Side-chain requirements of a nanobody directed at a bacterial response regulator

A methionine on one of the target's helices lay at the centre of the site studied here, with polar helical residues to one side and two stretches of loop nearby. The target was a response regulator transcription factor from the Terrabacteria group, possibly a single domain of it, and the binder was a nanobody. Every structure and outcome below reflects how a prediction model saw the interface, and none was measured in a laboratory.

Target sequence: MLRAFIVAATPVLRSGLRAMLNSPGIEVVGDAPSLAAAPDLHSASVVVVDERLLDDVLRGIEGERGMAVLALADDERSATSLRILNLRGWGIVLPDAPPDELQAAVMAVGQGLVVLPPALAERMLNRLPVSLSEQNTPLDEPLTPREMQVLDWLGQGLSNKLIARQLQISEHTVKFHISSVYAKLGVSSRTEAVRRGSQLGIITQ

Starting nanobody: QVQLQESGGGLVQAGGSLRLSCAASGSIVSKAFMTWYRQAPGKQREWVATMYKGGNTHYASSVEGRFTLSRDNAKNTVYLQMNSLKPEDTAVYYCNLLRGPSEYWGQGTQVTVSS

Folding the sequences together gives this model.
Amino acid sequence: MLRAFIVAATPVLRSGLRAMLNSPGIEVVGDAPSLAAAPDLHSASVVVVDERLLDDVLRGIEGERGMAVLALADDERSATSLRILNLRGWGIVLPDAPPDELQAAVMAVGQGLVVLPPALAERMLNRLPVSLSEQNTPLDEPLTPREMQVLDWLGQGLSNKLIARQLQISEHTVKFHISSVYAKLGVSSRTEAVRRGSQLGIITQ
Amino acid sequence: QVQLQESGGGLVQAGGSLRLSCAASGSIVSKAFMTWYRQAPGKQREWVATMYKGGNTHYASSVEGRFTLSRDNAKNTVYLQMNSLKPEDTAVYYCNLLRGPSEYWGQGTQVTVSS
């Protein structure tokens, strides 16, 4: 019996997903509108999450090696975010996927497999680098000194409050720099920023 | 207090080469972000290249393929090898070191490329 938890923004989507996952092999152990409202998340082995909440869920399960995530999405960025987090299993299904497809995908990621729609899989395979030189795509815009300092401390796990103390600036100013770092790295979460910064050789973990 | 000393500037003909050095007075180069900037007369200071704390390098598009950063941690020195120099590369070149909360600047070294 695979234990699944649903994180989706609206009650209609949560109810729909519960109904679609009604299968002998799957136990939906809970649902929540956000990660913050999901105290039972660790009782599940698979998290089913809508696109709008994906970054929050991935941030909240950072370092959980026994977790699998299935996202309702249709974009390459979501797949990249899932791929880099070293999850047990991960996948994407289209938001309009029928119940049998959704059920099969949940089962597959729960077993440690990767699930992608064919068109998305094809795009990702065609974009794989064939040499190390192609992996070193530079930033479009360089990080400022302040942004480099902020990214470095994000990588060391410091909170915004502690970063602000170290730099003798406000938390509001730290958040501004973090947003600029996200934009320049092409990411939308703290976990992505640290991983991207390490991949580019900007910081060390 | 850490001090940065740039050297290696001078006059060179187009197509020539120069190697700039930025020496730090302490053992801090290996755990720092090291950046070269340049400023031509009447222009804003321009980013040239960065050696990141993680070891990778990043170059402005105007210098990529011609300029190369390297580091000698034993000498606490970062080098900027500048090849295939153009008159457009004429500027004062500044070394910047960023370590933790601290930012240090050198006084600059003049590079002049004649046609």

Numbering runs sequentially along each chain, without an antibody scheme, and all residues cited above 130 belong to the target. Initially, the nanobody's CDR1 and CDR2 met the central Met148, CDR2 also bonded to the backbone of the loop Leu200–Ile202, and CDR3 reached Pro145, Gln149 and Trp153. Each round altered the parent sequence, meaning the best design up to that point.

Round 1. F33L replaced the CDR1 phenylalanine that rested against the target's Met148, Asp152 and Ile202. Predicted binding fell sharply relative to the parent sequence. The model could not place the variant reliably, perhaps because leucine, although hydrophobic, could not reproduce the ring's fit between helix and loop.

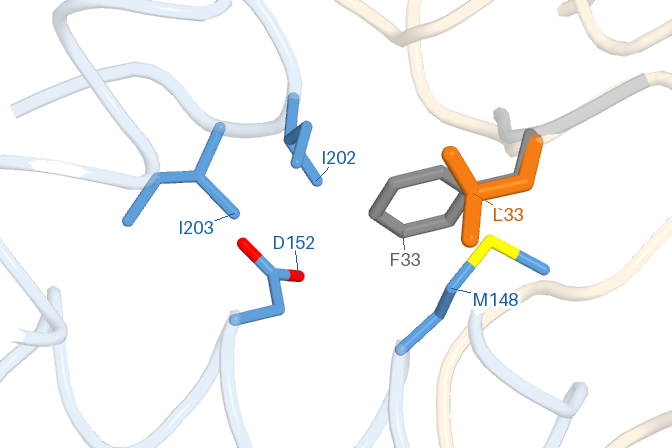
F33L overlaid on the parent's pose, with the old side chain in gray, the new one in orange and target residues Met148, Asp152, Ile202 and Ile203 in blue. Only one of the repeated predictions is pictured each time, with dashes for its possible hydrogen bonds; the text follows the consensus of the predictions, so the two can differ.

Round 2. T50I altered a CDR2 threonine in contact with the target's Met148. The change helped predicted binding and entered the parent sequence. Ile50 only grazed Pro142, Leu143 and Met148, but the binder's Tyr52 gained a hydrogen bond to the Leu143 backbone and its His58 reached Glu141. The benefit may have been indirect, with a nonpolar side chain of similar branching settling its neighbours against the loop.

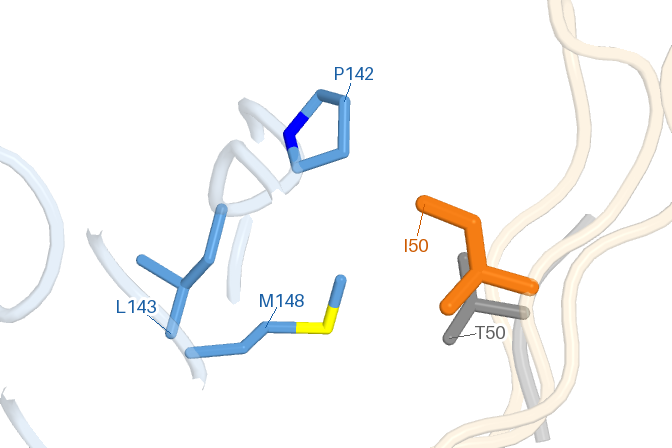
T50I beside target residues Pro142, Leu143 and Met148.

Round 3. F33V placed a small, branched residue where the ring met the target's Met148, Asp152 and Ile202. The prediction pointed to much weaker binding, and the substitution was discarded. No dependable complex emerged, and valine was probably too short to span those three residues.

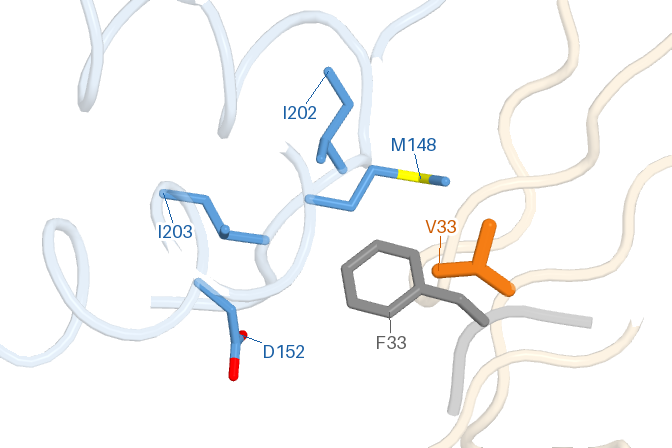
F33V near target residues Met148, Asp152, Ile202 and Ile203.

Round 4. Y52F/P101M changed two loops. In CDR2, Tyr52 had touched the target's Leu139, Met148 and Ile202 and bonded to the Leu143 backbone, while Pro101 in CDR3 lay against Trp153. The pair rendered the binder far less potent in the model and was dropped. Its placement was uncertain. Losing either the tyrosine hydroxyl or the rigid proline could have been responsible.

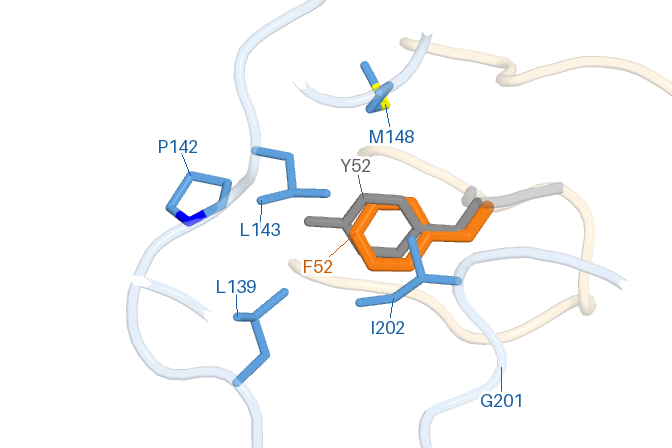
Y52F overlaid on the parent's pose, near target residues Leu139, Leu143, Met148 and Ile202.

Round 5. F33W/H58N enlarged the ring facing the target's Met148, Asp152 and Ile202, and replaced a CDR2 histidine that contacted Leu139, Glu141 and Pro142 and bonded to the Asp140 backbone. The model left affinity far lower than before, so the parent sequence stood. Without a credible docked structure, crowding by tryptophan could not be distinguished from loss of the histidine's contacts.

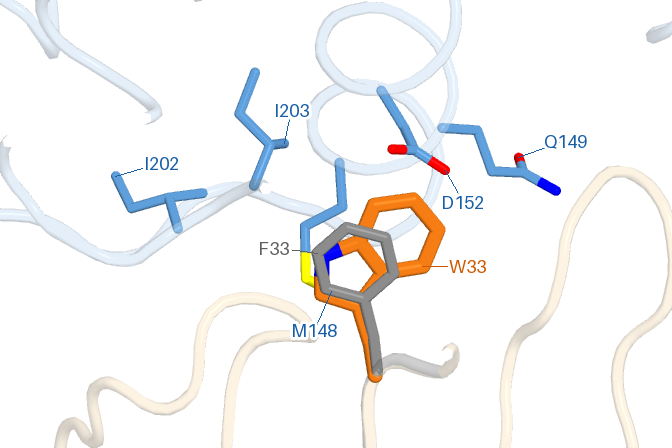
F33W overlaid on the parent's pose, near target residues Met148, Asp152 and Ile202.

Round 6. A32S/H58Q combined a change at Ala32 of CDR1, which had no persistent target contact, with another replacement of the histidine lying along the target's Leu139–Pro142. Modelled binding moved upward, and both substitutions were retained. Ser32 made no lasting contact either, whereas Gln58 touched Pro138 and hydrogen-bonded to the Leu139 backbone. The binder's Tyr52 also reached Pro138 but lost its bond to Leu143. Glutamine's long, flexible amide plausibly suited the exposed backbone, although neither substitution was tested alone.

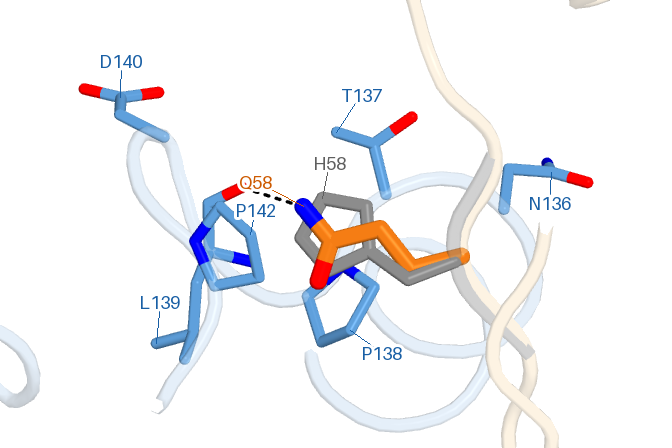
H58Q with the previous binder overlaid on the new pose, beside target residues Pro138, Leu139, Asp140 and Pro142.

Round 7. T57N/G100Y altered Thr57 of CDR2, which brushed the target's Asn136 and Pro138, and Gly100 of CDR3, whose backbone bonded to Gln149. The combination severely hurt predicted binding and was rejected. The model found no convincing arrangement. A tyrosine may have disrupted the close approach of CDR3, but a contribution from Asn57 could not be excluded.

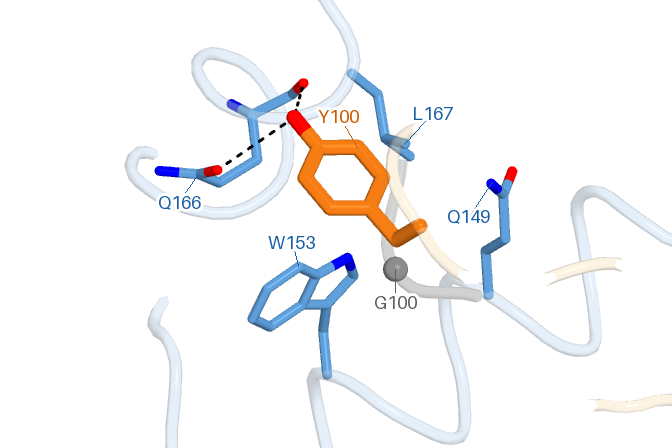
G100Y near target residues Gln149, Trp153, Gln166 and Leu167.

Round 8. G100A added a single methyl group to the glycine bonded to the target's Gln149. The calculation indicated greatly weakened binding, and glycine was kept. Even this small addition left the complex poorly defined, suggesting that the position lacked room for a side chain or required a backbone conformation favoured by glycine.

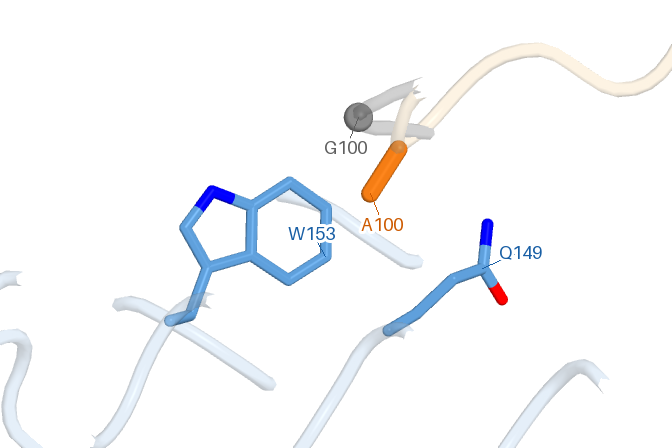
G100A overlaid on the parent's pose, beside target residues Gln149 and Trp153.

Round 9. G100Y/S102R replaced the same glycine together with Ser102 of CDR3, which only skimmed the target's Gln149. The variant was predicted to be a far less potent binder and was set aside. Its position on the target was again unresolved. This fitted a need for glycine, while leaving the arginine's own effect unknown.

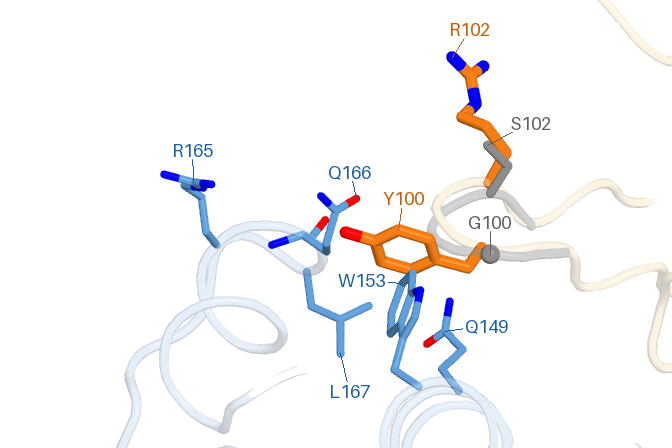
G100Y/S102R overlaid on the parent's pose, near target residues Gln149, Trp153, Arg165 and Gln166.

Round 10. F33M offered a long, flexible hydrophobic chain in place of the ring contacting the target's Met148, Asp152 and Ile202. Computed affinity ended far below that of the parent sequence, which was retained. No trustworthy binding mode appeared, implying that hydrophobicity and reach could not replace a flat, rigid ring.

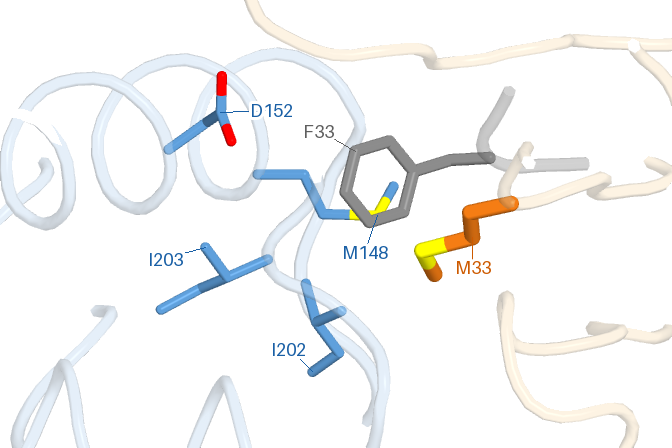
F33M near target residues Met148, Asp152, Ile202 and Ile203.

Round 11. L98F enlarged the CDR3 leucine nestled against the target's Pro145, Met148 and Gln149. According to the model, binding dropped steeply, and leucine stayed. The variant could not be docked with confidence, possibly because the ring fitted poorly against a stretch of helix that the branched leucine had matched.

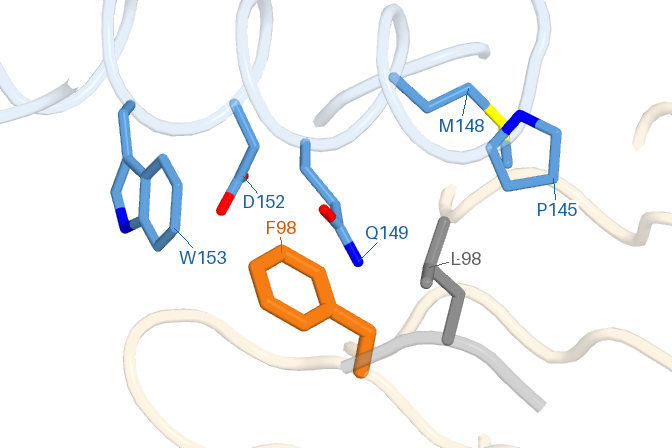
L98F beside target residues Pro145, Met148, Gln149 and Trp153.

Round 12. N56L removed a CDR2 amide from a residue that bonded to the target's Leu200 backbone and both touched and shared a backbone hydrogen bond with Gly201. The change improved predicted binding and was carried forward. Leu56 gave up the Leu200 bond, kept both Gly201 interactions and added contact with Ile202. The binder also shifted: Ile50 settled against Met148, Tyr52 regained Leu139 and its Leu143 bond, and both Tyr52 and Gln58 left Pro138. Nonpolar contact and this reseating apparently outweighed the lost bond.

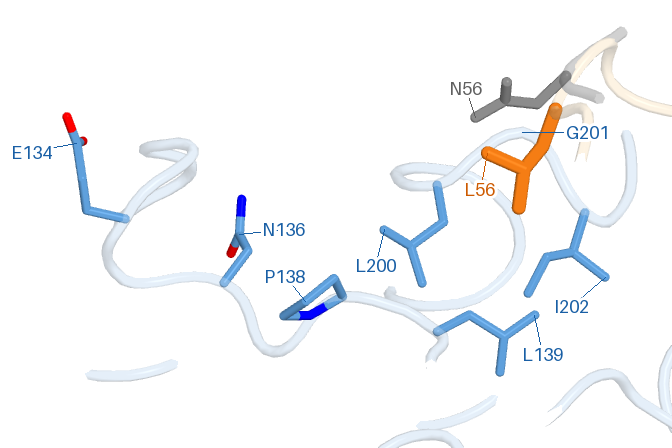
N56L near target residues Leu139, Leu200, Gly201 and Ile202.

Round 13. I50W/G54S altered two CDR2 residues: Ile50, against the target's Met148, and Gly54, which made backbone bonds with Gly201 and Ile202. The prediction implied a large loss of binding, and neither substitution was adopted. The pose was indeterminate. Tryptophan may have overfilled the space beside Met148, or serine may have distorted the glycine turn.

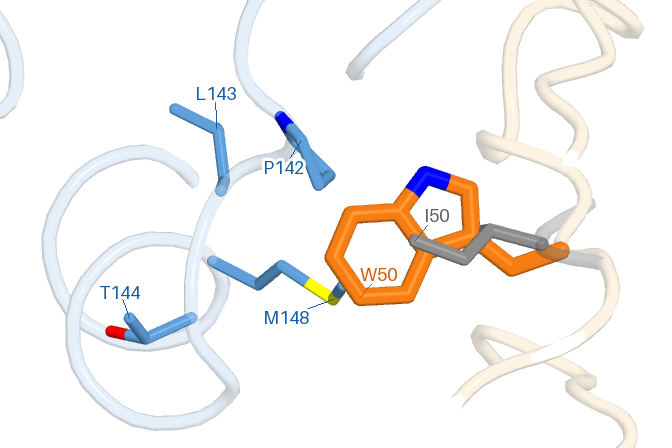
I50W overlaid on the parent's pose, beside target residues Pro142, Leu143, Thr144 and Met148.

Round 14. F33W, now made alone, enlarged the ring lying against the target's Met148, Asp152 and Ile202. It rendered the binder much less potent in the model and was not kept. Trp33 still touched Met148 and Asp152 and formed a hydrogen bond to the Ile202 backbone, but the binder's Lys53 and Gly54 both lost their backbone bonds to that residue. The larger ring seemed to gain its bond at the expense of the CDR2 pairing.

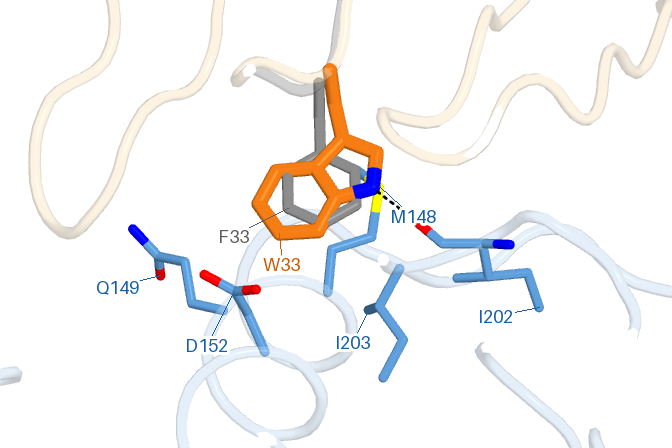
F33W beside target residues Met148, Asp152, Ile202 and Ile203.

Round 15. L98R/P101N introduced polar residues in CDR3, where Leu98 touched the target's Pro145, Met148 and Gln149 and Pro101 touched Trp153. Modelled affinity was left far lower, and the pair was rejected. Asn101 stayed against Trp153 and bonded to the Gln166 backbone, but Arg98 retained only Pro145, and the binder's Ile50 lost Met148. Reduced nonpolar cover of the methionine was a plausible cause, though the two substitutions were not separated.

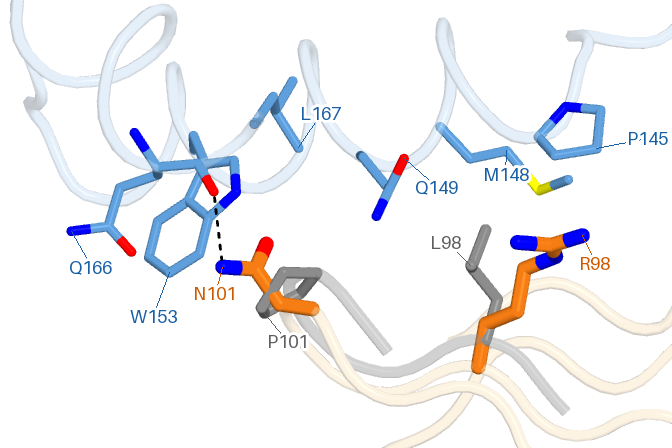
L98R/P101N near target residues Pro145, Met148, Gln149, Trp153 and Gln166.

The best design was that of round 12, carrying A32S/T50I/N56L/H58Q. It was predicted to bind far better than the starting nanobody, with a confidently modelled interface.

Final nanobody: QVQLQESGGGLVQAGGSLRLSCAASGSIVSKSFMTWYRQAPGKQREWVAIMYKGGLTQYASSVEGRFTLSRDNAKNTVYLQMNSLKPEDTAVYYCNLLRGPSEYWGQGTQVTVSS

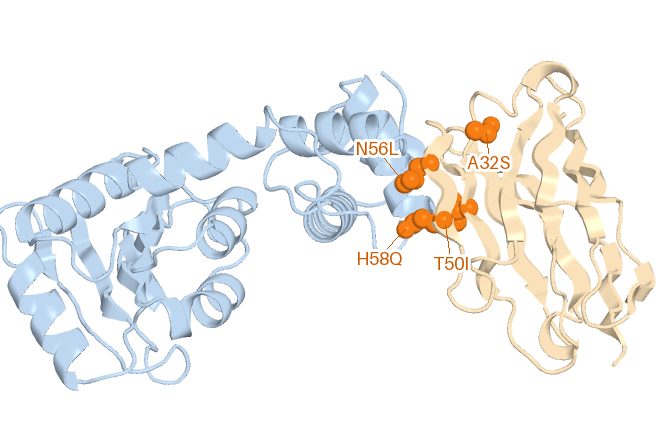
The final complex, with the target in pale blue, the binder in pale orange and side chains that differ from the start as orange spheres.

Overall, the predictions favoured a close-fitting hydrophobic surround for the target's Met148, supplied by the binder's Phe33, Ile50, Tyr52 and Leu98. Along the target's Gly201 and Ile202, they favoured backbone pairing by binder residues 53–56, with leucine at 56 and a salt bridge from Lys53 to Asp152. The target's Leu139–Leu143 loop accepted hydrogen bonds from Tyr52 and Gln58 and contact from framework Trp47, while CDR3 presented Gly100 to Gln149 and Pro101 to Trp153. The substitutions most clearly to be avoided were aliphatic residues or tryptophan at 33, phenylalanine at 98 and even a methyl group at 100. Tryptophan at 50, arginine at 98 and replacement of Tyr52, Gly54 or Pro101 were also disfavoured, but only in pairs, so their individual costs remained uncertain.